The target is bL17, a protein of the large ribosomal subunit, from the Terrabacteria group of bacteria.

Target sequence: MAYRKLGVDNKHRKSMLSNLTREILMKEEIKTTEARAKEARKFVDKMITYGKRGDLTSRRKALAFLRNDKEVVNKIFNDLAKRYETRNGGYTRIVKLQERIGDNTLIVSISLV

The site lies in the C-terminal part of this sequence and combines helix ends, a loop, part of a strand and the chain's last residue. The binder is an antibody Fv, numbered sequentially along each chain.

Starting design: VH: EVQLVESGGGLVQPGGSLRLSCAASGLTISNYHMRWVRQAPGKGLEWVSLISKRGRTYYADSVKGRFIISRHNSKNILYLQMNSLRAEDTAVYFCARELKPDNALVWGQGTAVTVSA VL: DIQLTQSPSFLSASVGDRVTITCRASQGIYNELAWYQQKPGRAPKLLIYAASKLESGVPSRFSGSGSGTVFTLTISSLQPEDFATYYCQQSKSPNITFGQGTKLEIK

Initially, VH S52, R56 and Y58 surround target E85, VH H33, L50 and N103 meet target T86, and VL E32 pairs with target R87. Each step makes substitutions in the incumbent, the best design so far. All structures and outcomes come from comparing computationally predicted interfaces, not from measurement.

## Step 1: VL P94→H

Predicted affinity following VL P94→H turns out much lower. The CDR-L3 proline rests against target R83. The histidine variant cannot be placed reliably on the target, so its contacts offer no explanation. Proline stays.

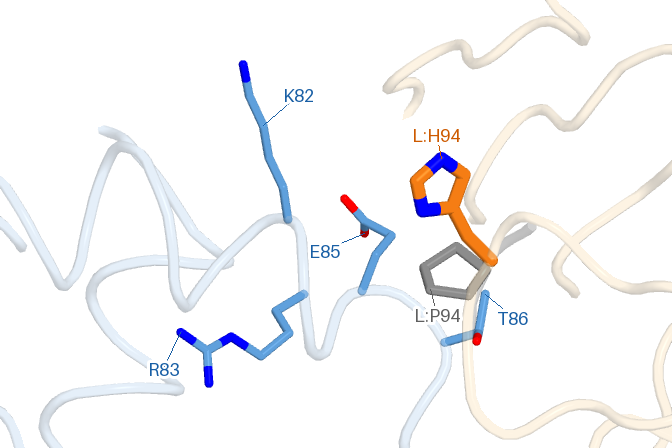
VL P94→H laid onto the earlier design's pose, with the old side chain gray, the new one orange and target K82, R83, E85 and T86 blue. These views use one predicted model apiece and draw its polar contacts as dashes; a bond that most other predictions lack is treated as absent in the text.

## Step 2: VL S93→I

The computed effect of VL S93→I on binding is neutral. Neither side chain at this CDR-L3 position holds a lasting contact with the target. VL Y30 slips off target R93 and V113 at no evident cost, and the incumbent stands.

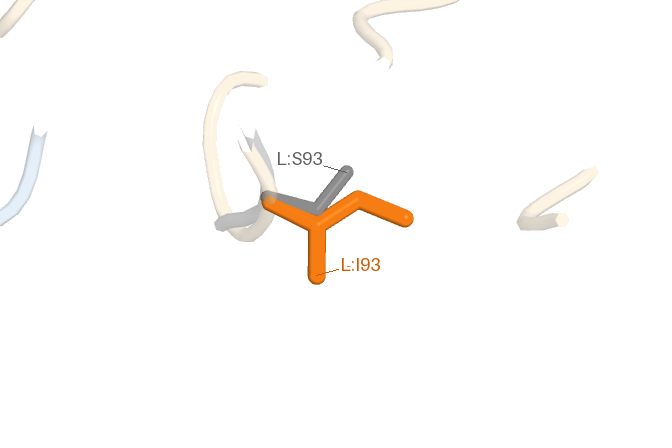
VL S93→I, with no target residue near enough to draw.

## Step 3: VL P94→Q

VL P94→Q gives a binder predicted to be on par with the incumbent. Glutamine trades proline's contact with target R83 for a hydrogen bond to the backbone of target K82, while the VL K92 backbone gains one to target R87. New hydrogen bonds may only repay the cost of displacing water. The substitution is not kept.

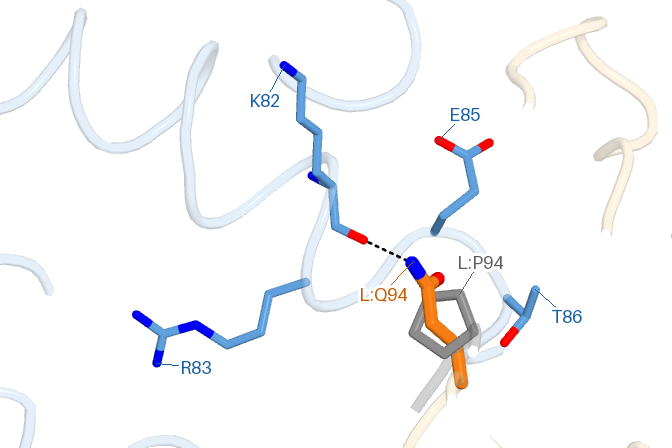
VL P94→Q beside target K82, R83, E85 and T86.

## Step 4: VH E98→H

The way I see it, VH E98→H is a gain for predicted binding. In CDR-H3, glutamate only grazes target T86, whereas histidine settles against it, although VH L50 loses its own close contact there. A largely neutral ring plausibly suits threonine's methyl group better than a carboxylate does. This variant becomes the incumbent.

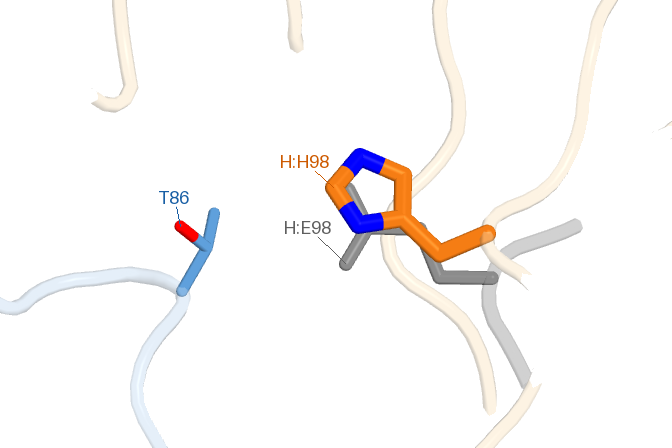
VH E98→H beside target T86.

## Step 5: VL E32→Q

Modelled affinity following VL E32→Q turns out lower. The CDR-L1 glutamate forms a salt bridge with target R87, which glutamine only brushes. Since the two side chains are nearly the same size, the charge is probably what matters. Glutamate stays.

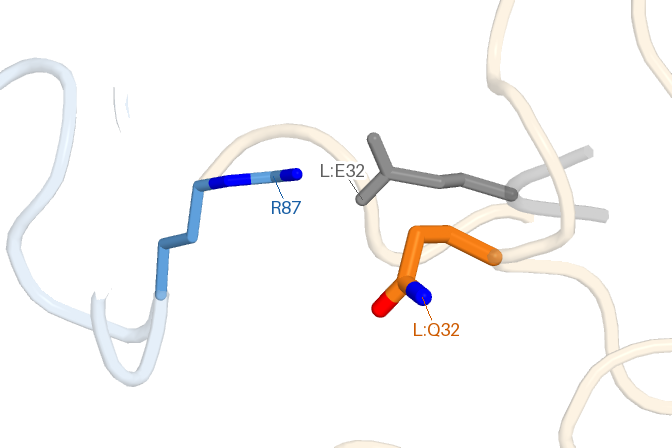
VL E32→Q beside target R87.

## Step 6: VL Y30→S

The predicted effect of VL Y30→S on binding is neutral. The CDR-L1 tyrosine lies against target R93 and V113, and serine engages neither. As in step 2, this contact appears dispensable, but without a gain the incumbent keeps its tyrosine.

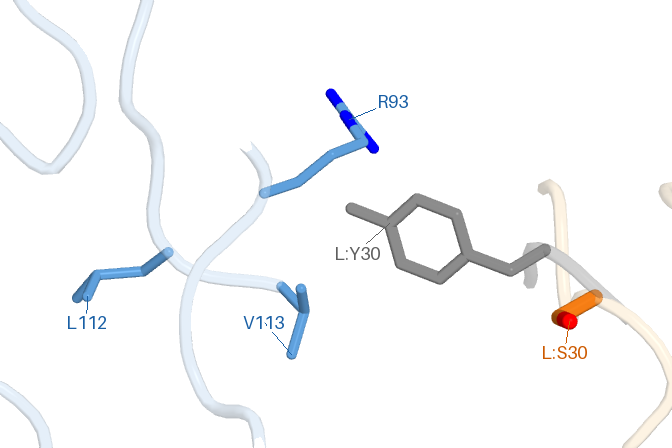
VL Y30→S near target R93, L112 and V113.

## Step 7: VH R35→L

VH R35→L is expected to make a far poorer binder than the incumbent. The CDR-H1 arginine hardly reaches target T86, yet with leucine no dependable binding arrangement emerges. So faint a contact does not explain the loss; arginine may instead support the antibody's own loops. It is retained.

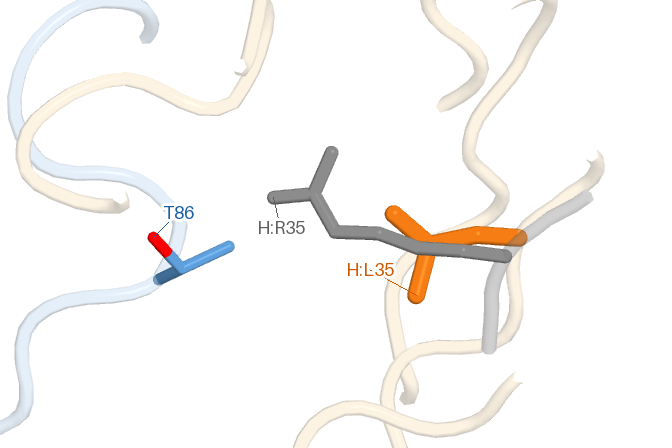
VH R35→L near target T86.

## Step 8: VH R54→Y

I read VH R54→Y as a gain for modelled binding. Both residues at this CDR-H2 position lie against target K52 and R53, and VL P94 now also meets target E85. Tyrosine presumably keeps a broad surface against the basic target residues while removing the repulsion between positive charges. It joins VH H98 in the incumbent.

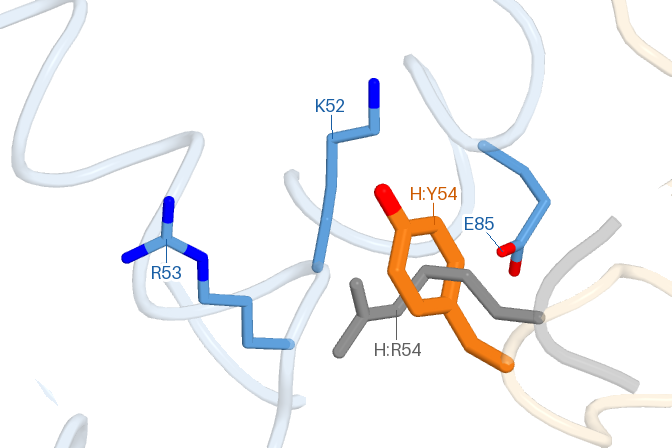
VH R54→Y beside target K52, R53 and E85.

## Step 9: VH H33→N + VL Y30→D + VL P94→S

Computed affinity following VH H33→N + VL Y30→D + VL P94→S turns out much lower. In CDR-H1, VH H33 sits against target T86, whereas asparagine only skims T86 and E85, and VH H98 loses its hold on T86 too. VL D30 gives up target V113, and VL S94 exchanges packing against target R83 and E85 for a hydrogen bond to T86.

Looser packing around the threonine is a plausible cause, but the substitutions cannot be judged separately. None is kept.

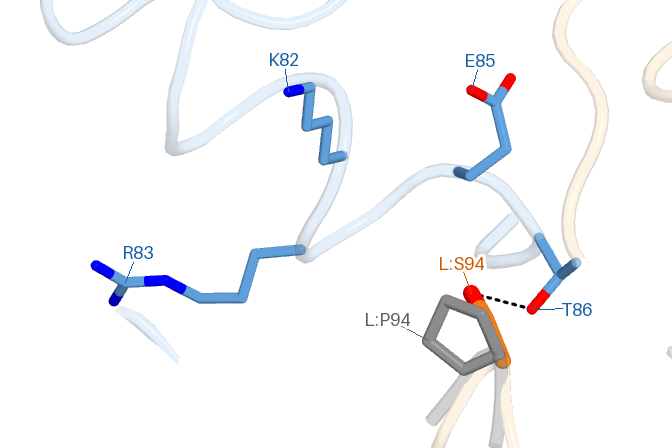
VL P94→S beside target K82, R83, E85 and T86.

## Step 10: VL P94→H

The effect of VL P94→H on predicted binding is neutral this time. Histidine replaces proline's contacts with target R83 and E85 by a hydrogen bond to the backbone of target K82. Since step 1 the incumbent has acquired VH H98 and Y54, so a substitution's effect seems to depend on its background. Proline remains.

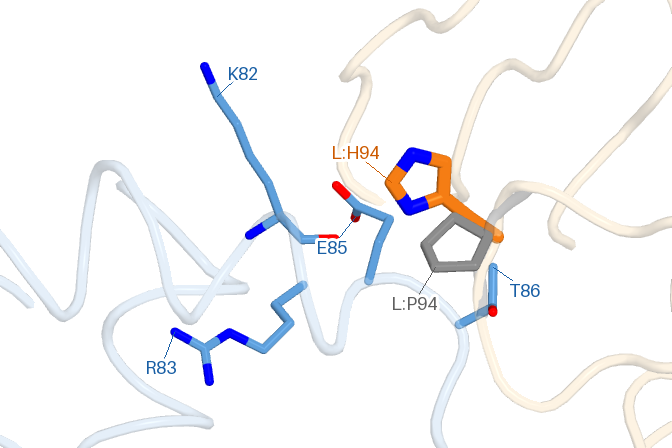
VL P94→H beside target K82, R83, E85 and T86.

## Step 11: VH P101→R + VL K92→F + VL N95→Q

VH P101→R + VL K92→F + VL N95→Q yields a binder predicted to be better than the incumbent. In CDR-H3, VH R101 keeps the backbone hydrogen bond that proline makes to target N88. In CDR-L3, VL F92 presses against target V113, which lysine scarcely reaches, while VL position 95 has no stable target contact before or after.

Phenylalanine against valine is a reasonable hydrophobic match, but no variant isolates its contribution. All three substitutions are carried forward.

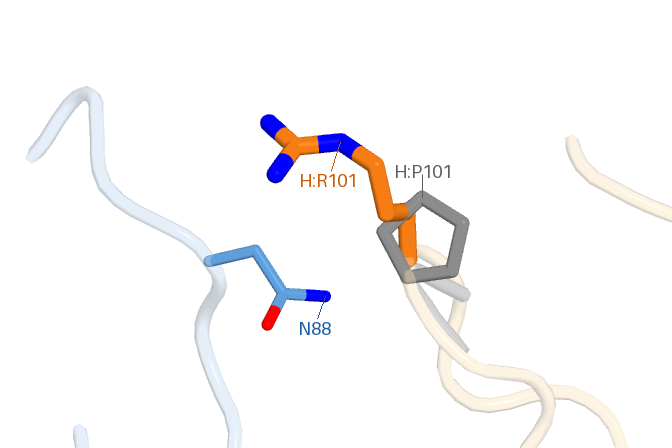
VH P101→R beside target N88.

## Step 12: VH Y58→S

To my eye, VH Y58→S is a loss for computed binding. The CDR-H2 tyrosine lies along target K82 and E85 and hydrogen-bonds to E85. Serine also has a hydroxyl but is apparently too short to reach, and it offers no ring to pack. Tyrosine stays.

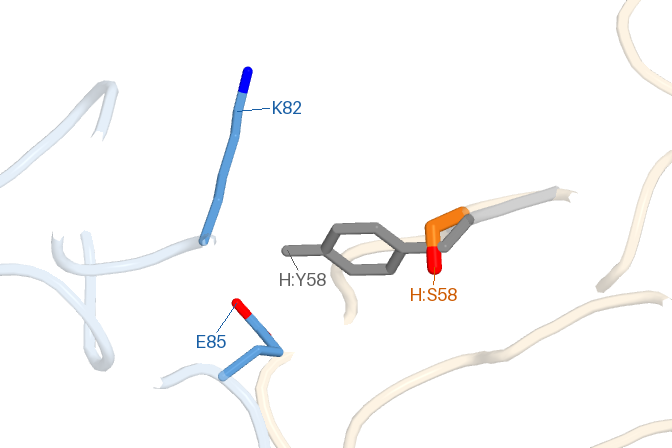
VH Y58→S near target K82 and E85.

## Step 13: VH R56→Q

Predicted affinity following VH R56→Q turns out much lower. This CDR-H2 arginine packs against target K52 and E85, hydrogen-bonds to the K52 backbone and forms a salt bridge with E85. Glutamine retains only the packing against E85. Arginine's length and charge probably let it link these parts of the site, and it is retained.

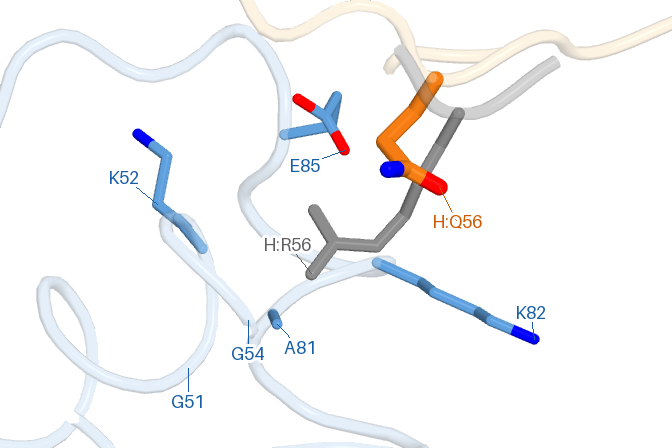
VH R56→Q among target G51, K52, G54, A81, K82 and E85.

## Step 14: VH Y54→E + VL Y30→S + VL F92→L

The modelled effect of VH Y54→E + VL Y30→S + VL F92→L on binding is strongly detrimental. VH E54 loses tyrosine's contact with target K52 and R53 and brings a negative charge close to target E85. VL S30 lets go of target R93 and V113, and VL L92 also leaves V113, merely brushing target R87.

VL Y30→S alone is neutral in step 6, which casts suspicion on the other two or on the combination. The incumbent stands.

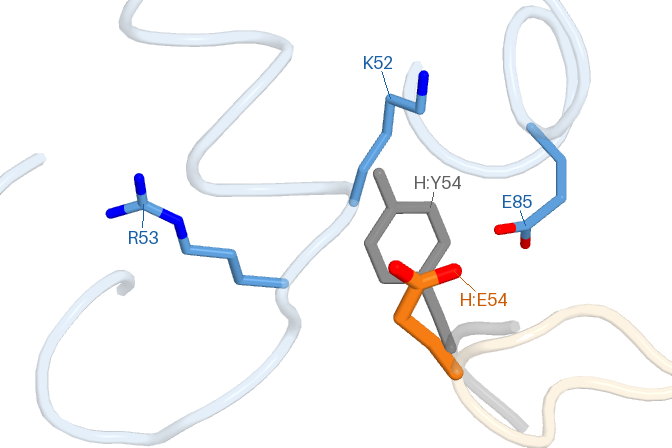
VH Y54→E near target K52, R53 and E85.

## Step 15: VH L50→I + VH Y58→T + VL F92→W

VH L50→I + VH Y58→T + VL F92→W is expected to give a far poorer binder than the incumbent. In CDR-H2, VH I50 grazes target T86 just as leucine does, while VH T58 loses target K82 and E85. VL W92, despite its size, only skims target R87 and V113. Elsewhere, VH R56 parts from target K52, and VL Y30 from target R93.

Step 12 suggests that removing VH Y58 accounts for some of the loss. The set is discarded.

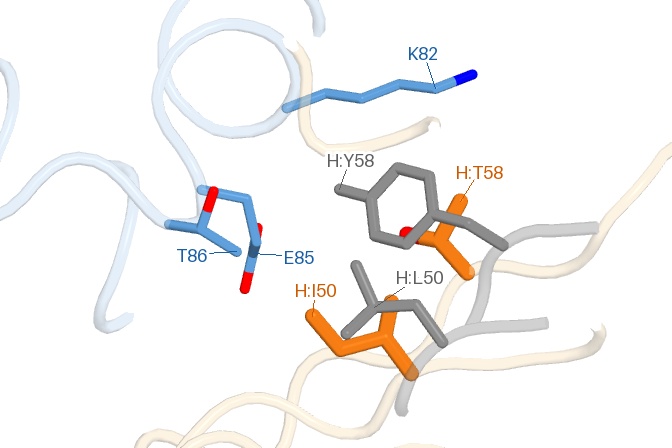
VH Y58→T + VH L50→I near target K82, E85 and T86.

## Step 16: VH Y54→G

As I see it, VH Y54→G is a loss for predicted binding. Glycine has no side chain to lay against target K52 and R53, and VL P94 also loses touch with target E85. Read with step 8, this suggests that tyrosine contributes useful surface as well as a lack of charge. Tyrosine stays.

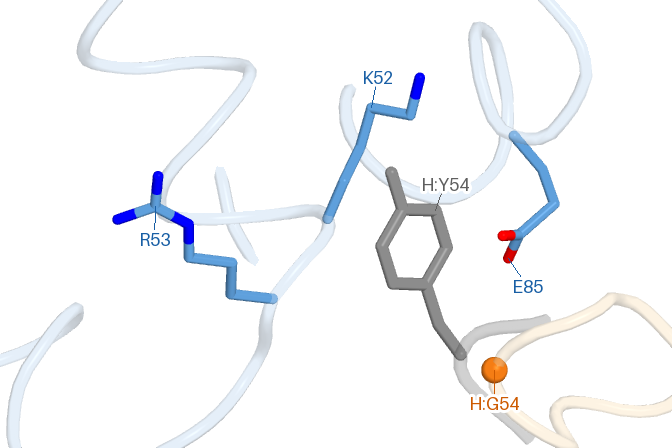
VH Y54→G near target K52, R53 and E85.

## The final design and the target's preferences

The best design is the incumbent from step 11, carrying VH R54→Y + VH E98→H + VH P101→R + VL K92→F + VL N95→Q. It is predicted to bind far better than the start, with a confidently modelled interface.

Final design: VH: EVQLVESGGGLVQPGGSLRLSCAASGLTISNYHMRWVRQAPGKGLEWVSLISKYGRTYYADSVKGRFIISRHNSKNILYLQMNSLRAEDTAVYFCARHLKRDNALVWGQGTAVTVSA VL: DIQLTQSPSFLSASVGDRVTITCRASQGIYNELAWYQQKPGRAPKLLIYAASKLESGVPSRFSGSGSGTVFTLTISSLQPEDFATYYCQQSFSPQITFGQGTKLEIK

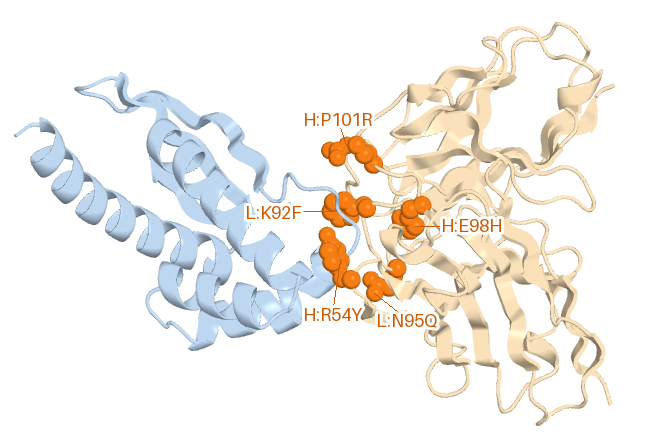
The whole final complex, with the target pale blue, the binder pale orange and side chains that differ from the start as orange spheres.

The predictions favor a binder centered on the target loop from E85 to N88. Target E85 is best served by a long, positive side chain at VH R56 and a hydroxyl-bearing ring at VH Y58, alongside a hydrogen bond from VH S52, which is never varied. Target T86 takes histidine rings at VH 33 and 98, with VH N103 bonding to its backbone. Target R87 prefers a negative partner at VL 32, and target N88 meets the backbone of VH 101.

At the edges, the predictions favor an uncharged aromatic at VH 54 against target K52 and R53 and, less certainly, phenylalanine at VL 92 against target V113. VL Y30 appears more dispensable, and no replacement tried for VL P94 brings a gain. The predictions argue against neutralizing the salt bridges, shortening VH Y58, putting a charge or glycine at VH 54, and replacing VH R35 with leucine, however slight its contact with the target looks.